Client: The target is cytokinin riboside 5'-monophosphate phosphoribohydrolase, from bacteria.

Target sequence: MPVSQVCVYCASSPKIDPAYFEATDVLADALVQDGVKVVFGGGATGLMGRLADRVLALGGHITGIMPNFMKEVEWAHKGVQHFHFVGDMHERKKRFLDGTDALIALPGGCGTLEELLEAITLKRLGLFTKPIIILNIRGYYDPLLAMLERSVEEGFMNPQHRQMWTVLDDPAGIIAAIEAAPPWSEEAIRFAPVR

Starting binder: RVDRYVQLNFASVVAFYRQGVREMRRRGSSDERPVRAAFRRAYRSARARIRRRFAGSPAEAREKLRELDRLLAEFAREDDPAIYREYFPHVR

This is the structural model for those sequences.
């Protein structure tokens, strides 16, 4: 089945290297040209804002998921016409996963890292089975990837858990990376405990 | 001038292939079999996507696939002669 919808985790930090913004445009181009719907956090600045601006400029579909309290402080991207406003952050993170064919993590700070690691944990438990693509622009995620690998090496995770994420440096390859990701089973909970 | 969708699919195949090469280098491995598999999967995917995009005109789909092959042949001739020989030995 073709990829039809993805969720993109990213930050709203505006004062970052231009290469991150350029990579976001490349990602948006690849997704929109294949008709892939985009779900994101709904923010107006940084990579969040850039992603939404580019998708909209290309005539693509993008949906924001935002808790009601953030709407009140005007963080929502004003150009995005499809929003789901939810009751809390837990509901927001659950909605990010619903109907998603893949999760894509652009570079970001603690909030992005928390979202990424939660998705990886759900996948370890078999509660999420879709591809997780880590966009390692400028080597941004090298320290995290080293820590994840160290966790497997030290026995905190099984070697099979390396298959839970796919690393991609150049977002032009995003569709290929999603399609090439190893299948993952809801039965993953059976090997989640490390022996 | 190259069709934009063909350009994006060419870039997609190259990006995924290069990801495989970078991973091989990062691990200190000389085993190219996973890199060849990555190219094969991305190439098959790109061809399938082009066929779907241009499904309304089989002649146009064939033309776009030839255009993809010309771009990838040019890339492979310089970057990976083994891929060139396997996939594009008759492409100019």
């Amino acid at each position: 089945m073709p990829v039809s919808q993805v969720c993109v985790y990213c930050a709203s930090s505006p004062k970052i290297d231009p290469a991150y913004f350029e990579a976001t445009d490349v990602l948006a181009d690849a997704l929109v040209q294949d008709g892939v719907k985009v779900v994101f956090g709904g923010g107006a600045t940084g990579l969040m804002g850039r992603l939404a601006d580019r998708v909209l400029a290309l005539g693509g579909h993008i949906t924001g998921i935002m808790p009601n309290f953030m709407k009140e402080v005007e963080w929502a991207h004003k150009g995005v016409q499809h929003f789901h406003f939810v009751g809390d952050m837990h509901e927001r993170k659950k909605r990010f996963l619903d109907g998603t064919d893949a999760l894509i993590a652009l570079p970001g700070g603690c909030g992005t890292l928390e979202e990424l690691l939660e998705a990886i944990t759900l996948k370890r438990l078999g509660l999420f089975t879709k591809p997780i693509i880590i966009l390692n622009i400028r080597g941004y995620y090298d320290p995290l990837l080293a820590m994840l690998e160290r966790s497997v090496e030290e026995g905190f995770m099984n070697p099979q858990h390396r298959q839970m994420w796919t690393v991609l440096d150049d977002p032009a390859g995003i569709i290929a990376a999603i399609e090439a990701a190893p299948p993952w089973s809801e039965e993953a909970i059976r090997f989640a405990p490390v022996r | 001038r190259v069709d934009r969708y063909v350009q994006l699919n060419f870039a997609s195949v190259v990006a995924f292939y290069r990801q495989g090469v970078r991973e091989m280098r990062r691990r200190g491995s000389s085993d190219e079999r996973p890199v060849r598999a990555a190219f094969r999967r991305a190439y098959r995917s790109a061809r399938a996507r082009i066929r779907r995009r241009f499904a309304g005109s089989p002649a146009e789909a064939r033309e776009k696939l030839r255009e993809l092959d010309r771009l990838l042949a040019e890339f492979a001739r310089e970057d990976d002669p083994a891929i060139y020989r396997e996939y594009f030995p008759h492409v100019r």

Consultant: Every structure and binding effect here is computed rather than measured.

Client: The binder's Ala15 rests against target Asp170 and Ala172, and its Arg53 hydrogen-bonds to the backbone of target Gln33. How does Ala15Trp/Arg53Lys alter the interaction?

Consultant: The predicted interaction is greatly diminished, with no reliable binding arrangement. Tryptophan may be too bulky against that target loop, though the shorter lysine could also cost a hydrogen bond. The starting binder remains the working design.

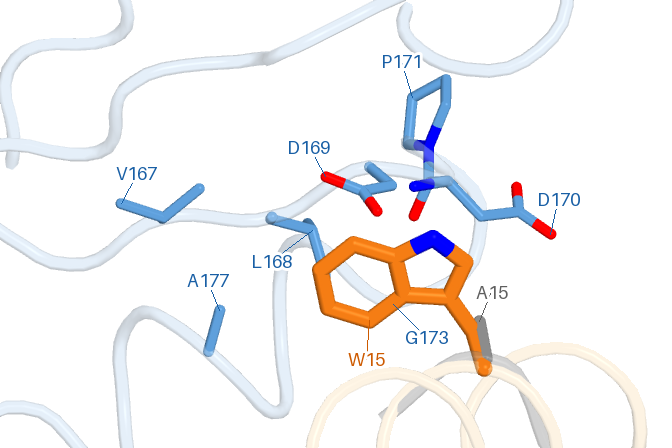
Ala15Trp overlaid on the earlier pose near target Asp169, Asp170 and Pro171, with the old side chain gray, the new one orange and target residues blue. In every panel, a dashed line is a polar contact in that particular model; the discussion ignores those that don't recur across predictions.

Client: Binder Ala11 grazes target Ala172, and Arg22 forms a salt bridge with target Asp169. Does Ala11Lys/Arg22Val make a weaker binder?

Consultant: No, a stronger one is predicted, and it becomes the working design. Lys11 still only grazes Ala172, and Val22 gives up the salt bridge, while binder Arg26 gains one with target Asp142. That may compensate, but neither mutation can be credited alone.

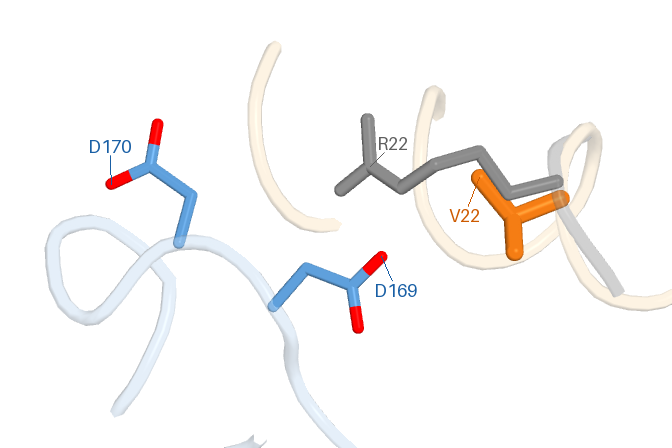
Arg22Val beside target Asp169 and Asp170.

Client: Binder Phe16 lies against target Ala176, Ala177 and Ala180. Gln19 meets the target's Val167 to Asp169, hydrogen-bonding to the Asp169 backbone. Ser45 hydrogen-bonds to target Glu179, and Pro81 makes no lasting contact. How do you rate Phe16Ser/Gln19Arg/Ser45Arg/Pro81Arg for affinity?

Consultant: Strongly negative, most likely, so it is dropped. The modelled binder shifts position: Arg19 bonds to the backbone of target Glu179, Arg45 pairs with target Asp34 and Glu179, and Ser16 and Arg81 hold nothing. The new salt bridges apparently cannot replace the lost nonpolar packing and loop contacts.

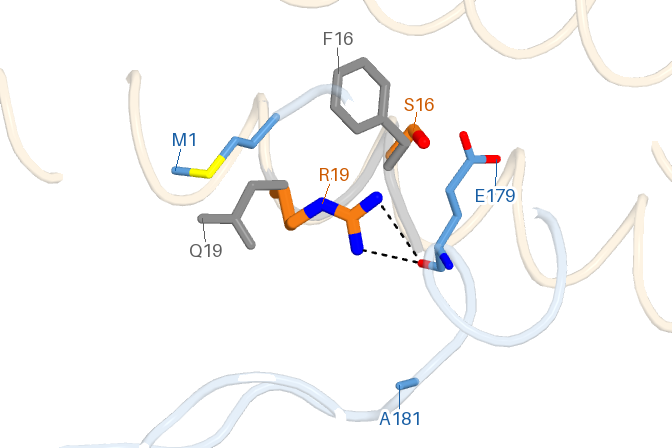
Gln19Arg and Phe16Ser, with the old binder overlaid on the new pose, near target Met1, Glu179 and Ala181.

Client: Binder Leu8 leans on target Gln33, Ser12 hydrogen-bonds to the backbone of target Ala172, Gln19 holds the Asp169 backbone, and Arg41 touches target Ala180. What does Leu8Met/Ser12Leu/Gln19Tyr/Arg41Tyr do to the interaction?

Consultant: It is predicted to diminish it sharply, and is set aside. No convincing complex forms. Leucine lacks serine's hydroxyl and tyrosine is bulkier than glutamine, so both backbone bonds may suffer, but the blame cannot be divided.

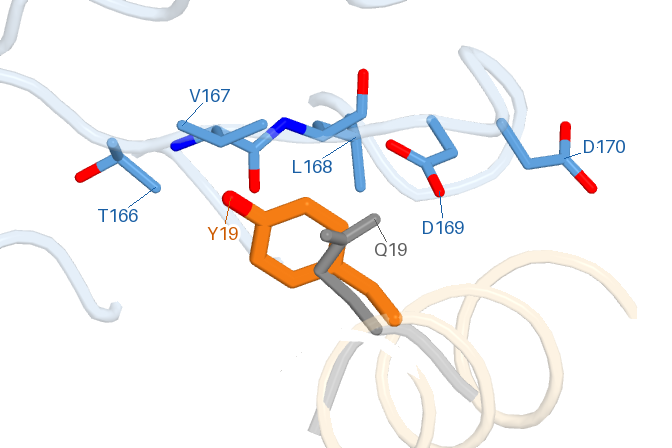
Gln19Tyr overlaid on the earlier pose beside target Val167, Leu168 and Asp169.

Client: Binder Phe16 covers the target's Ala176, Ala177 and Ala180, while Val22 just brushes target Asp169. Does Phe16Ile/Val22Lys weaken binding?

Consultant: No, predicted binding is stronger, and this becomes the working design. Ile16 sits against target Gly173, Ala176 and Ala177, and Lys22 restores the Asp169 salt bridge. Binder Arg49 gains a bridge to target Glu179, while Arg26 loses its bridge and Ala15 slips off target Ala172. A compact hydrophobic side chain plausibly suits this patch of small residues, though the lysine may contribute too.

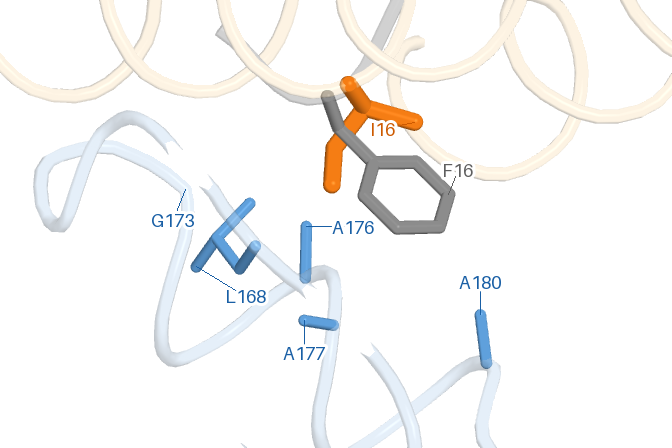
Phe16Ile beside target Gly173, Ala176, Ala177 and Ala180.

Client: Binder Phe10, in the first helix, and Glu60, in the third, have no lasting target contacts. Is Phe10Val/Glu60Leu positive, negative or null for affinity?

Consultant: Null, most likely. Neither new side chain engages the target, which probably explains the similar prediction. The working design stays.

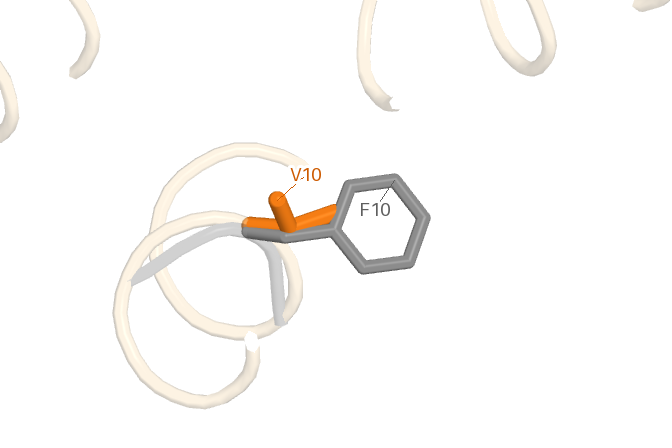
Phe10Val, with no target residue close enough to draw.

Client: Binder Arg49 bridges to target Asp34 and Glu179 and touches Ile175. Binder Arg44, Asp79 and Tyr87 have no persistent contacts. How does Arg44Glu/Arg49Lys/Asp79Asn/Tyr87Phe alter the interaction?

Consultant: The predicted interaction is enhanced, and all these mutations enter the working design. Lys49 keeps only the Asp34 bridge, the other new residues stay off the target, and binder Ala15 regains target Ala172. The contacts do not clearly explain the gain.

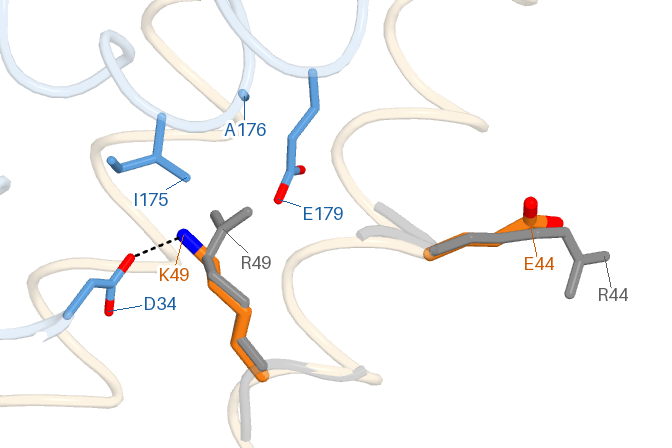
Arg49Lys and Arg44Glu, with target Asp34, Ile175 and Glu179.

Client: Binder Leu8 contacts target Gln33, and Ser12 bonds to the target's Ala172 backbone. Is the binder weaker with Leu8Met/Ser12Ile?

Consultant: Yes, far weaker in the prediction, so it is not kept. No dependable pose emerges. Isoleucine cannot make serine's hydrogen bond and may crowd the loop, but Met8 accompanies both hydrophobic replacements of Ser12 so far and could share responsibility.

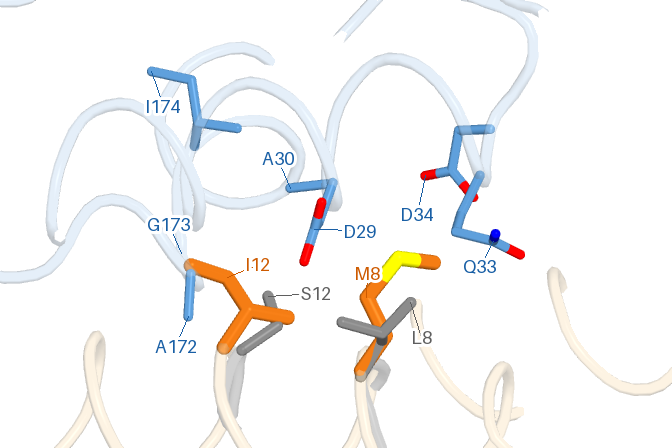
Ser12Ile and Leu8Met overlaid on the earlier pose near target Gln33, Ala172 and Gly173.

Client: In the working design, Arg4 forms a salt bridge with target Asp29, though it lies near the like-charged target Arg54. Gln19 rests on target Leu168 and Asp169, bonding to the latter's backbone. How would you rate Arg4Thr/Gln19Val?

Consultant: Very negative for predicted affinity, and it is discarded. The binder finds no trustworthy placement. Threonine has no charge for Asp29 and valine no amide for the backbone, which probably outweighs any relief from repulsion.

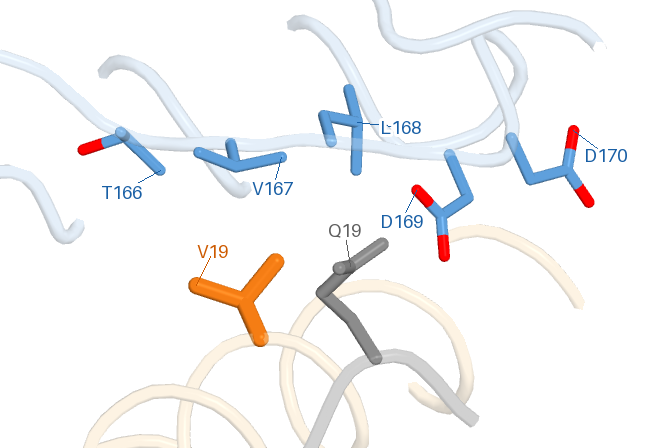
Gln19Val beside target Val167, Leu168 and Asp169.

Client: Binder Ser12 bonds to the target's Ala172 backbone, and Ile16 covers target Gly173, Ala176 and Ala177. What is the effect of Ser12Glu/Ile16Thr?

Consultant: The interaction is expected to be much diminished, with no credible complex, so the working design stands. Glutamate brings negative charge toward an already acidic loop, and threonine offers less nonpolar surface. Either could be responsible.

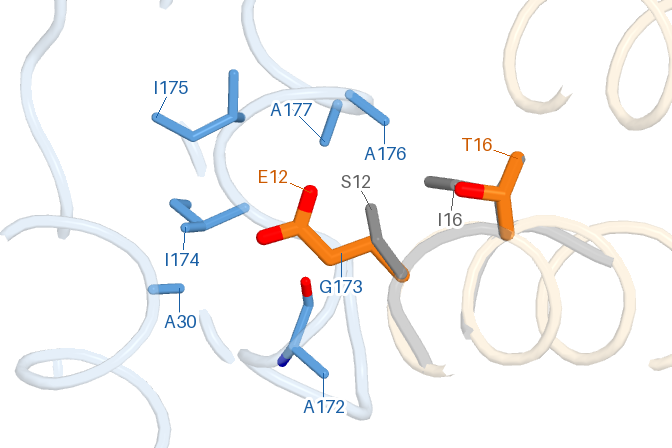
Ile16Thr and Ser12Glu overlaid on the earlier pose near target Ala172, Gly173, Ala176 and Ala177.

Client: Binder Ser12, Ala15 and Ile16 line the target surface from Asp170 to Ala177, and Arg41 touches target Ala180. Does Ser12Met/Ala15His/Ile16His/Arg41Phe weaken binding?

Consultant: Yes, predicted binding is far weaker, and the candidate is dropped. Its placement is unresolved. Larger residues at 12 and 15 may hold the helix off the loop, and histidine is rather polar for the alanine patch.

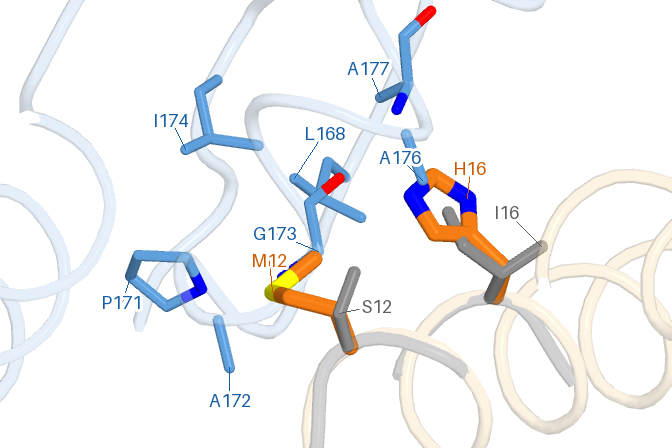
Ile16His and Ser12Met overlaid on the earlier pose near target Ala172, Gly173, Ala176 and Ala177.

Client: Binder Arg4 pairs with target Asp29, and Arg53 hydrogen-bonds to both the backbone and side chain of target Gln33. How does Arg4Leu/Arg53Thr rate for affinity?

Consultant: Strongly negative, most likely, and it is not carried forward. In the model, Leu4 only skims Gln33, Thr53 loses hold of the target, and binder Tyr5 loses its hydrogen bond to target Asp34. This edge of the site seems to need long polar side chains.

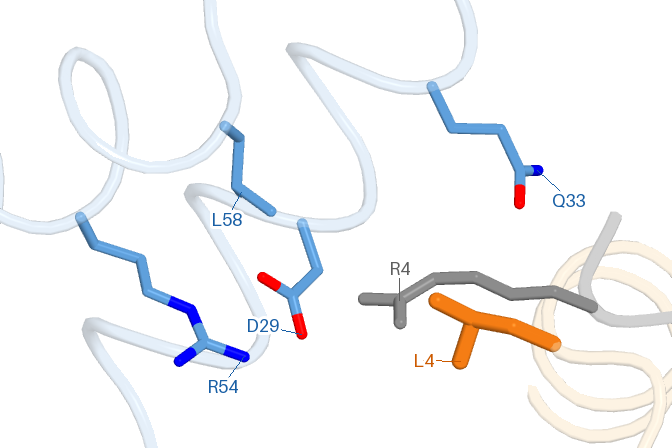
Arg4Leu near target Asp29, Gln33 and Arg54.

Client: Binder Ala15 sits against target Asp170 and Ala172, and Arg26 now has no stable contact. How does Ala15Asn/Arg26His change the interaction?

Consultant: It is greatly diminished in the prediction, with no well-defined pose, so the working design is unchanged. Crowding by asparagine is the likelier cause, since only position 15 holds the target, though His26 is not cleared.

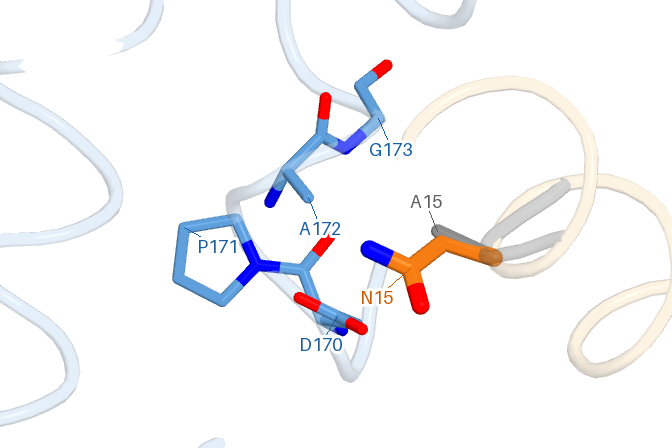
Ala15Asn overlaid on the earlier pose beside target Asp170, Pro171 and Ala172.

Client: With binder Ala15 against that same loop and Ser45 hydrogen-bonded to target Glu179, does Ala15Thr/Ser45Lys give a weaker binder?

Consultant: Yes, a much weaker one is predicted, and it is left behind. The binder sits differently, with Thr15 grazing target Asp170 and Lys45 pairing with target Asp34. Even threonine may be too large, or lysine may draw the binder out of register.

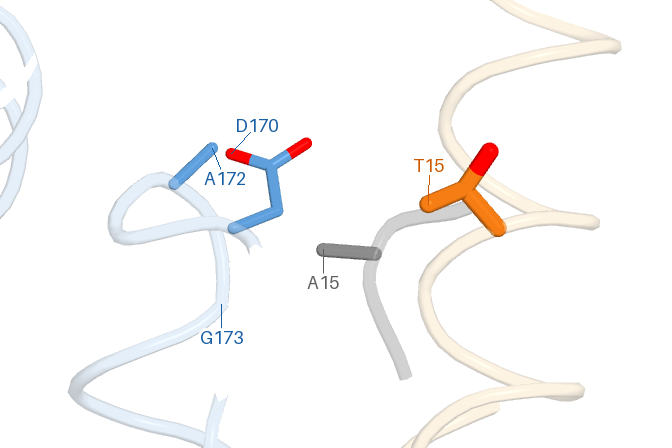
Ala15Thr near target Asp170, Ala172 and Gly173.

Client: Binder Ser12 and Gln19 hydrogen-bond to the target backbone at Ala172 and Asp169, respectively. What is your rating of Ser12Ala/Gln19Lys?

Consultant: Heavily negative for predicted affinity, and it is not adopted. No reliable complex results. Alanine is small but lacks the hydroxyl, and lysine lacks the amide, suggesting that hydrogen bonding matters here as well as size.

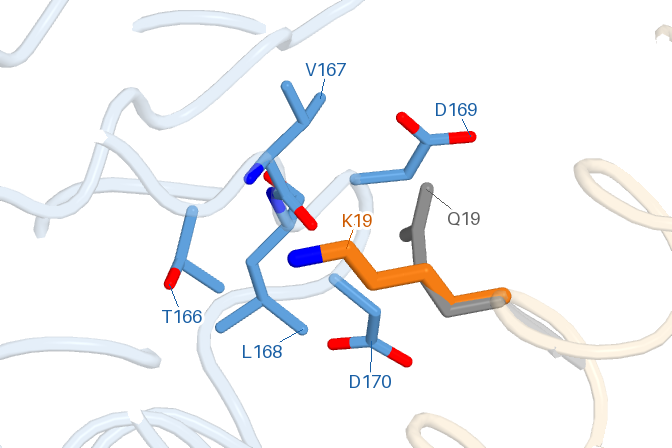
Gln19Lys overlaid on the earlier pose beside target Val167, Leu168 and Asp169.

Client: Which design comes out best overall?

Consultant: The working design, which differs from the start by Ala11Lys/Phe16Ile/Arg22Lys/Arg44Glu/Arg49Lys/Asp79Asn/Tyr87Phe. It is predicted to bind far better, with a confidently modelled interface.

Final binder: RVDRYVQLNFKSVVAIYRQGVKEMRRRGSSDERPVRAAFRRAYESARAKIRRRFAGSPAEAREKLRELDRLLAEFARENDPAIYREFFPHVR

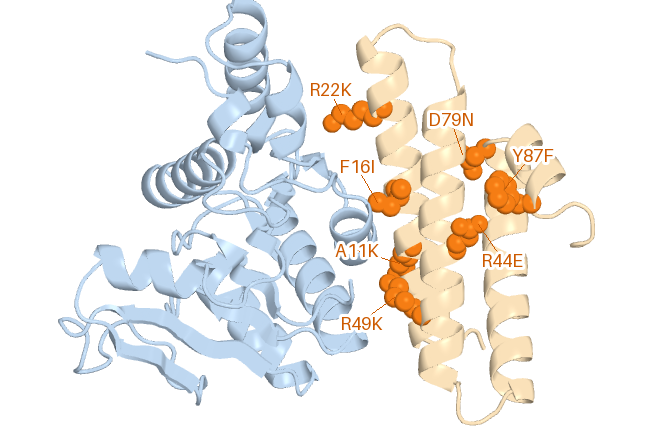
The whole final complex, with the target pale blue, the binder pale orange and side chains that differ from the start as orange spheres.

Client: What does this target want from a binder?

Consultant: The predictions favor a first helix fitted closely to the target's Asp169 to Gly173 loop and the helix that follows. On the binder, that means Ser12 and Gln19 for backbone hydrogen bonds, a tiny Ala15, and a hydrophobic residue at 16, with isoleucine in the best design. Lys22 pairs with target Asp169, although that bridge appears dispensable.

At the target's Asp29, Gln33 and Asp34, they favor binder Arg4 and Lys49 for salt bridges, Tyr5 and Arg53 for hydrogen bonds, and Leu8 for packing. Binder Ser45 bonds to target Glu179, and Arg41 rests on target Ala180.

They argue against enlarging 12 or 15, making 16 polar, replacing Gln19, stripping the arginines from 4 and 53, or putting a long positive side chain at 45. Every candidate combines mutations, so each of these preferences remains an inference.